The surface that the binder covers is a patchwork of strands, loops and helix, with hydrophobic and charged side chains lying close together. It belongs to a ubiquitin-like domain-containing protein from a Gemmatimonadaceae bacterium, and the binder is a nanobody. Nothing here is measured in a laboratory: structures and outcomes alike are computed predictions.

Target sequence: MTSIPFVQSLRTTRDVIRVGDANGAALYVRVEVPDVWDVVRVAASPDASVQSVKSAALAELVPGAEERAWVIKLRGFEVLDESRSLTQAGAVNGTIFLLTHRRRRAVK

Starting nanobody: QVQLQESGGGLVQPGGSLTLSCAASGYTSGIIKMGWFRQAPGKENEGVAAIRLYNGITTYADSVKGRFTISRDNAKDTVYLRMNSLKPEDTAIYYCASIVLDKRTNLAEIYWGQGTQVTVSS

Here is the predicted structure of the unmutated complex.
């Protein structure tokens, strides 16, 4: 396996960021960001948008990122409508999102 | 563009200690993360330790946790790897790496140093 062993080996179980209204049950998800050899765990309201999880992960792991340059994926596919809630997008407790740079080619 | 220069490698007995340094120059204001990787002969490059420069959070490979410490100076231009309780399996070329966020393209680019040899043997 040549995936990202560095990021897999180095998280404490207490490093969780929170997204959305935490009055109810939370989904615990991970956002892997291979571009920066890192991962963050997120405790999010199920009603929280995918965009809010993406934003929180970028703010923590890639300060200064412009969100539209980055793509969040679930199960290998880009989440095209990031305004959907985590549950609408198909996330469950334990879901792993991949967050990577969109790679732009020269115009035309 | 960032240049990285490692120093501090050498020969040490098992159980000994070394401290590696990595000095960054160039576009250092764009650096968001720095780390150390190592490569032993015939093996793949592996991550050893990293530090998020914006909040100081450190991470370590399981094989070095408790023995190695990554730190930075207050000026943000130099990071250190303090290596204690060295073992023969720590023998490798150690590379400093930095991640720089290009503000125009938003690409996160990795810059590497030339490496410094650490040899742990009796």
């Amino acid at each position: 396996m040549t995936s990202i062993p560095f990021v897999q080996s180095l998280r404490t179980t207490r490093d969780v960021i929170r997204v959305g209204d935490a009055n109810g049950a939370a989904l615990y998800v991970r956002v892997e960001v291979p571009d920066v050899w890192d991962v963050v765990r997120v405790a999010a309201s199920p009603d929280a948008s995918v965009q809010s999880v993406k934003s929180a992960a970028l703010a923590e792991l890639v300060p200064g990122a412009e969100e539209r340059a980055w793509v969040i994926k679930l199960r290998g596919f880009e989440v095209l409508d990031e305004s959907r809630s985590l549950t609408q997008a198909g996330a469950v407790n334990g879901t792993i999102f991949l967050l990577t740079h969109r790679r732009r080619r020269a115009v035309k | 563009q960032v240049q990285l220069q490692e120093s501090g490698g050498g020969l040490v007995q098992p159980g000994g200690s070394l401290t590696l340094s990595c000095a960054a120059s160039g576009y250092t204001s764009g650096i968001i993360k720095m780390g150390w990787f190592r490569q032993a002969p015939g093996k793949e490059n592996e991550g050893v330790a990293a530090i998020r420069l914006y909040n100081g959070i450190t991470t370590y490979a399981d094989s070095v946790k408790g023995r190695f410490t990554i730190s930075r100076d207050n000026a943000k231009d130099t990071v250190y790897l303090r290596m204690n309780s060295l073992k023969p399996e720590d023998t490798a070329i150690y590379y400093c790496a930095s991640i720089v966020l290009d503000k125009r393209t938003n690409l996160a680019e990795i810059y590497w140093g030339q490496g410094t040899q650490v040899t742990v043997s009796s």

Residues are numbered sequentially along each chain, not by an antibody scheme. Every swap is in the binder, and each mutant is built on and compared with the reference, the best design so far.

Leu107→Arg changes a CDR3 residue that rests against target His101. With this swap in place, predicted affinity is higher, and the mutant becomes the reference. Arginine rests against the same histidine, and binder framework residue Trp112 picks up target Met1. A polar side chain may suit this spot, but the contacts do not clearly explain the gain.

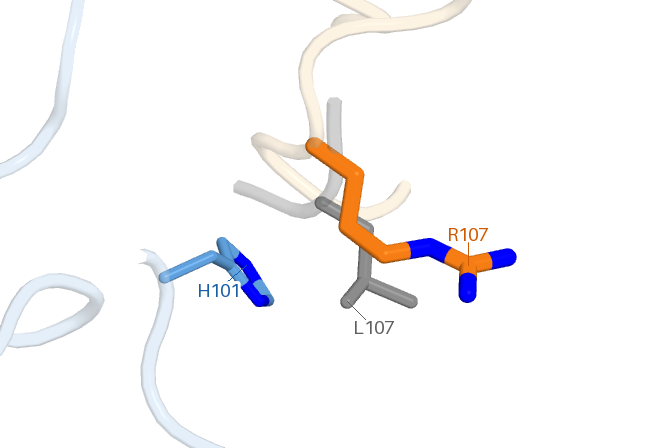
Leu107→Arg beside target His101, with the old side chain in gray, the new one in orange and target residues in blue. Dashes in these pictures mark polar contacts in a single prediction; the discussion ignores those that don't recur across predictions.

Ile99→Ala trims a CDR3 side chain that packs against target Val36 and Trp37. The change is predicted to destabilize binding, so the reference stands. Alanine reaches both residues, but its lone methyl group probably fills the space less well in this version of the interface.

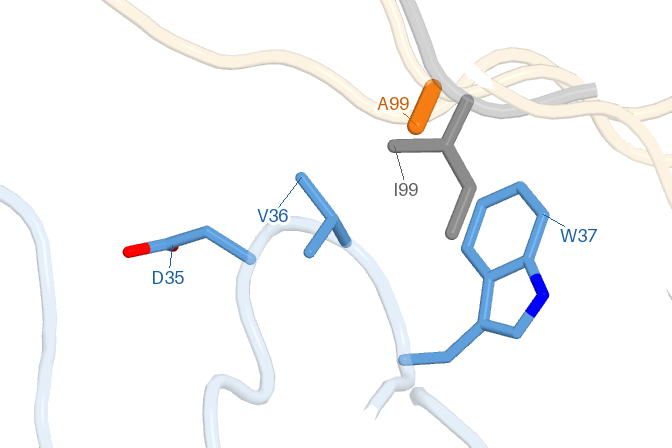
Ile99→Ala with target Asp35, Val36 and Trp37.

Ala50→Phe/Tyr54→Trp/Leu101→Thr/Ala108→Arg spans two loops. In CDR2, Ala50 grazes target Leu10 and Tyr54 lies against target Pro63; in CDR3, Leu101 covers target Val62 and Gly64, and Ala108 meets target Asp35. The prediction places this mutant far below the reference. All four new side chains find partners, but Thr101 sits by target Asp35 and Val36 instead, and binder Ile32 loses target Val62 and Pro63. A looser hold on that target loop may outweigh the new contacts, though no single swap can be blamed.

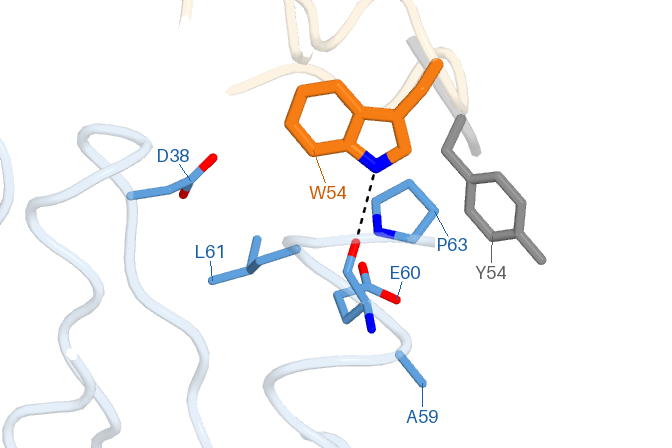
Tyr54→Trp with target Ala59, Glu60, Leu61 and Pro63.

Leu101→Ser alters only the leucine lying across target Val62 and Gly64. Once serine is in the sequence, expected affinity is much lower. The complex can no longer be modelled with confidence, so new contacts cannot be assigned. A small polar side chain presumably cannot replace leucine's hydrophobic cover of this loop.

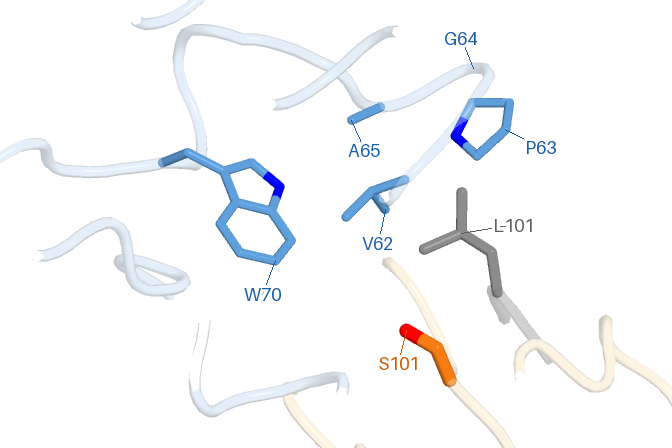
Leu101→Ser with target Val62, Pro63, Gly64 and Ala65.

Ile32→Thr/Arg52→Ser/Thr59→Pro/Ala108→Thr touches all three CDRs. Ile32 contacts target Val62 and Pro63, Arg52 forms salt bridges with target Asp38 and Glu60, Thr59 meets target Arg11, and Ala108 meets target Asp35. The computed verdict is strongly destabilizing for binding, and no reliable binding geometry emerges. Losing the salt bridges is one plausible cause, and proline could also distort the binder's backbone.

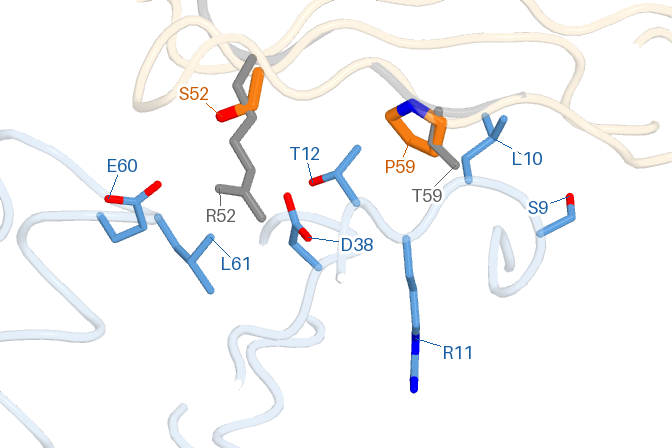
Arg52→Ser and Thr59→Pro, laid onto the earlier design's pose, with target Arg11, Asp38 and Glu60.

Ala50→Trp/Thr59→Ile/Thr105→Gln/Arg107→Gln replaces two CDR2 residues near target Leu10 and Arg11, and two CDR3 residues that hold target His101, Thr105 through its backbone and Arg107 by packing. This mutant is predicted to rank below the reference. Trp50 and Ile59 spread over target Phe6 and Leu10 through Thr12, and Gln105 keeps the backbone hydrogen bond. However, Gln107 scarcely reaches the histidine, and binder Ala97 loses target Trp37. The added bulk may shift the binder more than it helps.

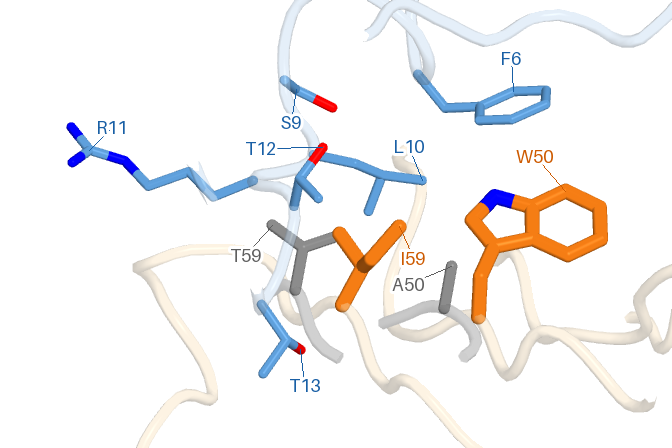
Thr59→Ile and Ala50→Trp with target Phe6, Leu10, Arg11 and Thr12.

Arg107→Met removes the charge from the side chain lying against target His101. Predicted affinity is essentially unchanged, and the reference keeps arginine. Methionine packs against the same histidine, which suggests that positive charge is not required here.

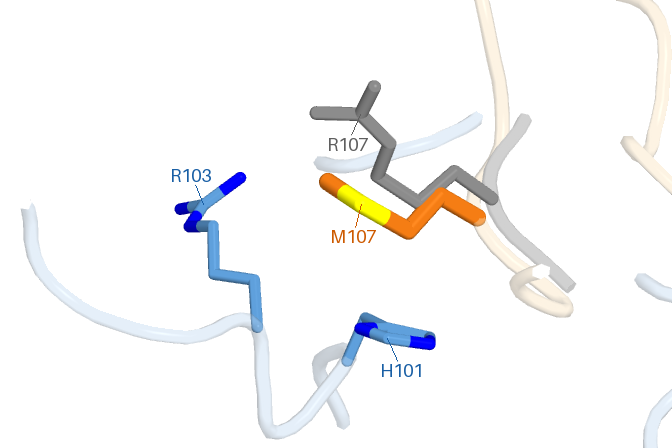
Arg107→Met with target His101 and Arg103.

Tyr54→Lys/Asn106→Ser/Ala108→Val/Ile110→Thr combines one CDR2 swap with three in CDR3. Tyr54 touches target Pro63, while Asn106 lies along target Ala65, Glu66 and Ala69 and hydrogen-bonds to target Glu66, Trp70 and His101. Ala108 and Ile110 contact target Asp35 and Trp37, respectively. The set is predicted to stabilize binding, and all four swaps enter the reference.

Lys54 keeps the proline contact, adding a salt bridge to target Glu60 and a hydrogen bond to the backbone of target Ala59. Val108 extends to target Val36 and Trp70. Ser106 retains most of the hydrogen bonds, and Thr110 stays on target Trp37. Better charge pairing and fuller packing are likely contributors, but the credit belongs to the group.

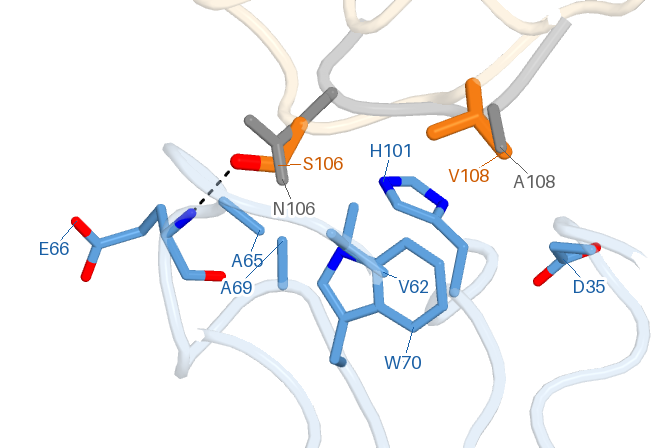
Asn106→Ser and Ala108→Val with target Asp35, Ala65, Glu66, Trp70 and His101.

Ile57→Thr/Thr59→Arg/Ile99→Thr/Arg107→Gly follows. In CDR2, Ile57 brushes target Glu60 and Thr59 contacts target Leu10; in CDR3, Ile99 sits on target Val36 and Trp37, and Arg107 on target His101. The prediction puts the mutant level with the reference, and it is not kept. Arg59 forms salt bridges with target Asp15 and Asp38, Thr99 hydrogen-bonds to target Trp37, and Gly107 retains only a backbone bond to the histidine. New polar contacts may simply offset lost packing.

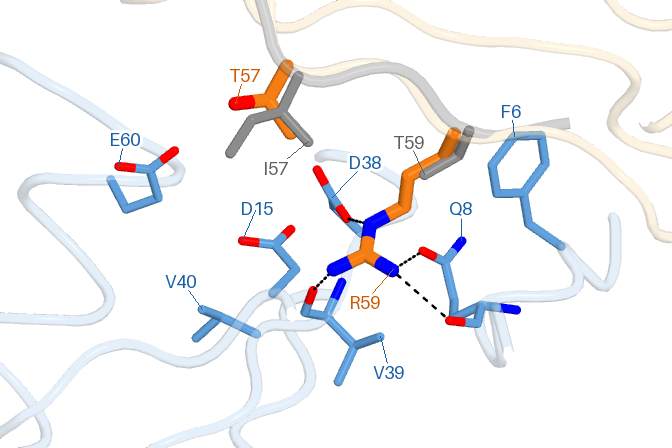
Thr59→Arg and Ile57→Thr with target Asp15, Asp38 and Glu60.

Leu101→Phe/Ser106→Ala changes the leucine now resting on target Gly64 and the serine that hydrogen-bonds to target Glu66, Trp70 and His101. With both swaps present, modelled affinity is far lower. Phe101 covers target Val62, Gly64 and Ala65, but Ala106 makes only glancing contacts, and binder Ile32 leaves target Val62 and Pro63. Either the missing hydroxyl or the bulky ring could unseat CDR3.

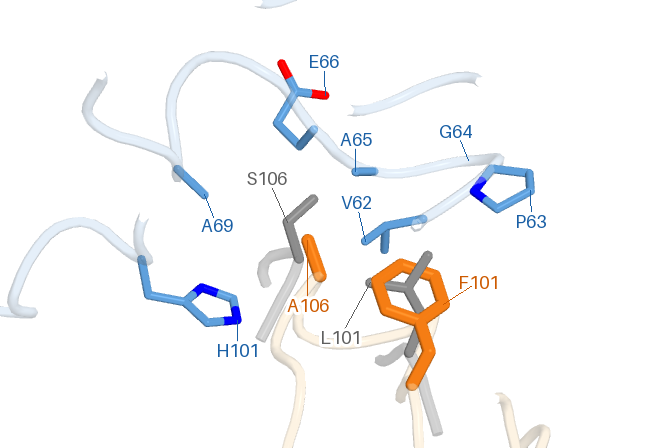
Ser106→Ala and Leu101→Phe with target Val62, Gly64, Ala65, Glu66 and His101.

Ile32→Val/Ile99→Ala shortens two side chains, one in CDR1 against target Val62 and Pro63, the other in CDR3 against target Val36 and Trp37. The computed verdict is stabilizing for binding, and this mutant becomes the reference. Val32 touches only the proline, Ala99 keeps both partners, binder Leu101 gains target Val62 and Ala65, and binder Lys54 packs against target Glu60. The smaller side chains may let their neighbors settle closer. Since Ile99→Ala alone fares worse in an earlier reference, its effect seems to depend on Val32, the intervening swaps, or both.

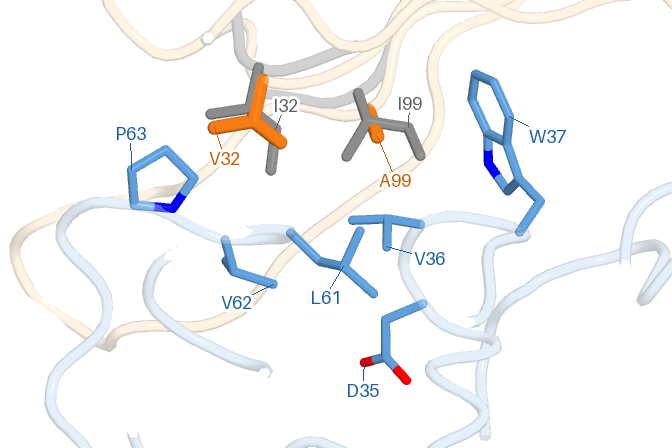
Ile32→Val and Ile99→Ala with target Val36, Trp37, Val62 and Pro63.

Leu53→Val/Arg104→Glu alters a CDR2 residue and a CDR3 residue, neither in lasting contact with the target. The pair is predicted to rank alongside the reference, which stays as it is. The new side chains also lie clear of the target, probably leaving them little influence.

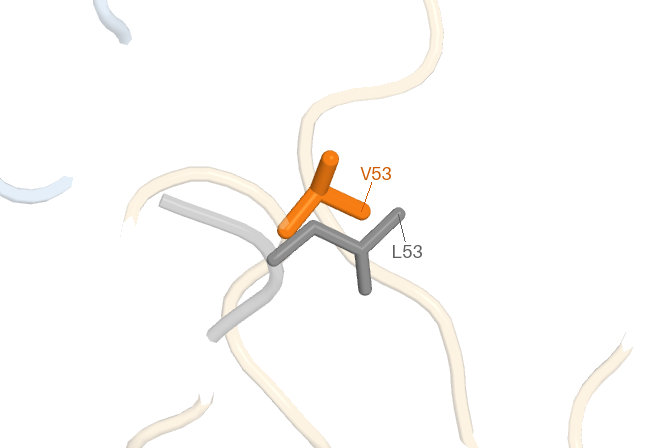
Leu53→Val, with no target residue near enough to be drawn.

Arg104→Glu on its own reverses the charge at one of those noncontacting positions. Expected affinity is again about the same, and the swap is not kept. Glutamate finds no steady partner. Binder Arg107 regains a backbone hydrogen bond to target His101, without evident benefit.

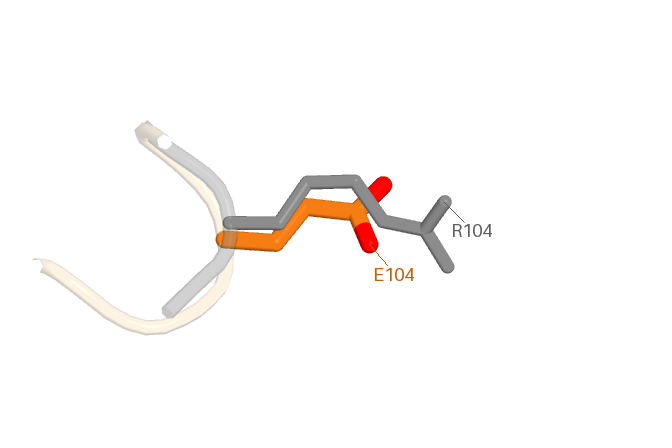
Arg104→Glu, with no target residue within drawing range.

Arg52→Tyr/Ser98→Asn replaces the CDR2 arginine, which now bridges target Asp15, Asp38 and Glu60 and hydrogen-bonds to the backbone of target Val39, along with a CDR3 serine that skims target Trp37. The change is predicted to be destabilizing for binding. Tyr52 hydrogen-bonds to target Asp38 and packs against target Arg14 and Leu61, while Asn98 remains marginal. The arginine's salt bridges disappear, as does the one from binder Lys54 to target Glu60. Poorer charge pairing with this acidic cluster is the likeliest reason.

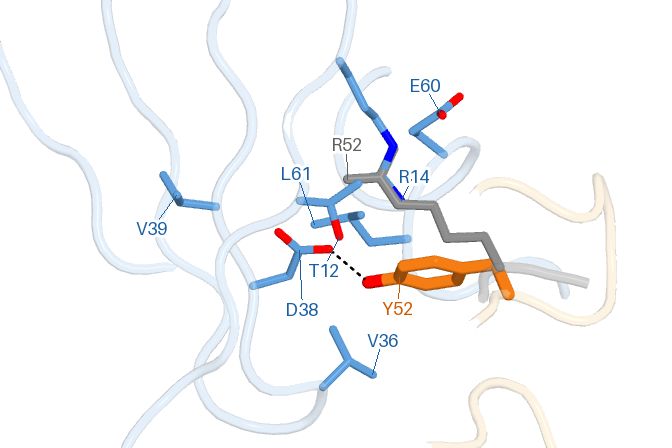
Arg52→Tyr with target Arg14, Asp38, Val39, Glu60 and Leu61.

Lys33→Phe replaces a CDR1 lysine that packs against target Trp37, forms a salt bridge with target Asp38 and hydrogen-bonds to the backbone of target Val36 and Trp37. The prediction sets this mutant far below the reference. Phenylalanine touches target Val36 and Asp38 but can make none of those polar bonds, and binder Ala50 and Thr110 each lose an interaction with target Trp37. The lysine's charged tip appears to anchor this part of the interface.

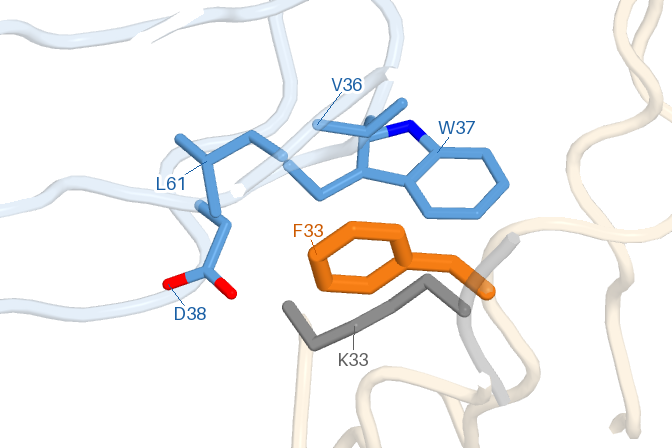
Lys33→Phe with target Val36, Trp37 and Asp38.

Lys33→Arg/Arg52→Ile/Lys54→Thr/Leu101→Val changes the three basic residues facing target Asp15, Asp38 and Glu60, plus the leucine on target Val62, Gly64 and Ala65. Once these swaps are in, predicted affinity is much lower. Arg33 keeps the salt bridge to target Asp38 but loses the backbone hydrogen bonds and approaches the like charge of target Arg14. Ile52 and Val101 hardly reach the target, and Thr54 has no stable contact. Several anchors seem to give way together, so their shares cannot be separated.

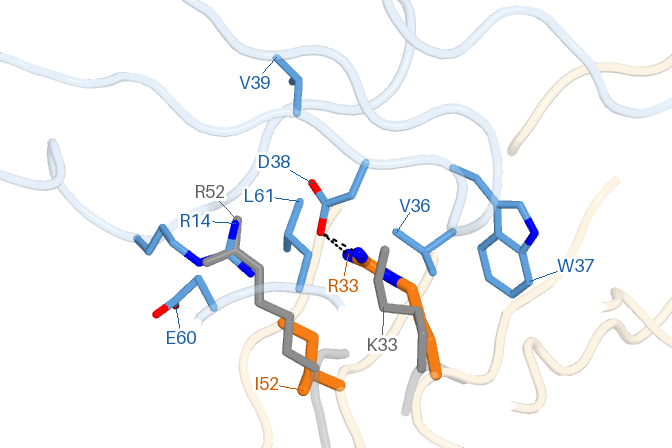
Lys33→Arg and Arg52→Ile with target Arg14, Trp37, Asp38 and Glu60.

The best design overall is therefore the reference carrying Ile32→Val/Tyr54→Lys/Ile99→Ala/Asn106→Ser/Leu107→Arg/Ala108→Val/Ile110→Thr. Its interface is modelled with confidence, and it is predicted to bind far better than the starting nanobody.

Final sequence: QVQLQESGGGLVQPGGSLTLSCAASGYTSGIVKMGWFRQAPGKENEGVAAIRLKNGITTYADSVKGRFTISRDNAKDTVYLRMNSLKPEDTAIYYCASAVLDKRTSRVETYWGQGTQVTVSS

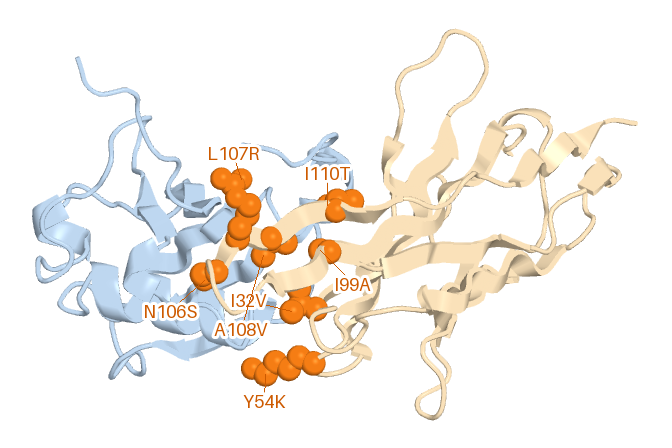
The whole final complex, with the target in pale blue, the binder in pale orange and side chains that differ from the start as orange spheres.

Against this target, the predictions favor positive charge facing the acidic cluster of Asp15, Asp38 and Glu60, supplied by binder Lys33, Arg52 and Lys54. They also favor leucine at binder position 101, covering the target loop from Val62 to Ala65. Single swaps support Lys33 and Leu101 directly, whereas the case for the others rests on combined changes.

Around target Val36 and Trp37, the preferred binder pairs framework Phe37 with compact side chains: Ala50, Ala97, Ala99, Val108 and Thr110. Binder position 106 appears to suit a small hydrogen-bonding residue that reaches target Glu66 and Trp70. Beside target His101, arginine and methionine do about equally well at binder position 107, and binder positions 53 and 104 tolerate the swaps tried.

The predictions argue against removing the charge at binder positions 33 or 52 and against replacing Leu101. More tentatively, they disfavor a large aromatic ring at binder position 50 and alanine at 106. Added contacts do not seem to help when the charged anchors or the hold on the target loop are lost in exchange.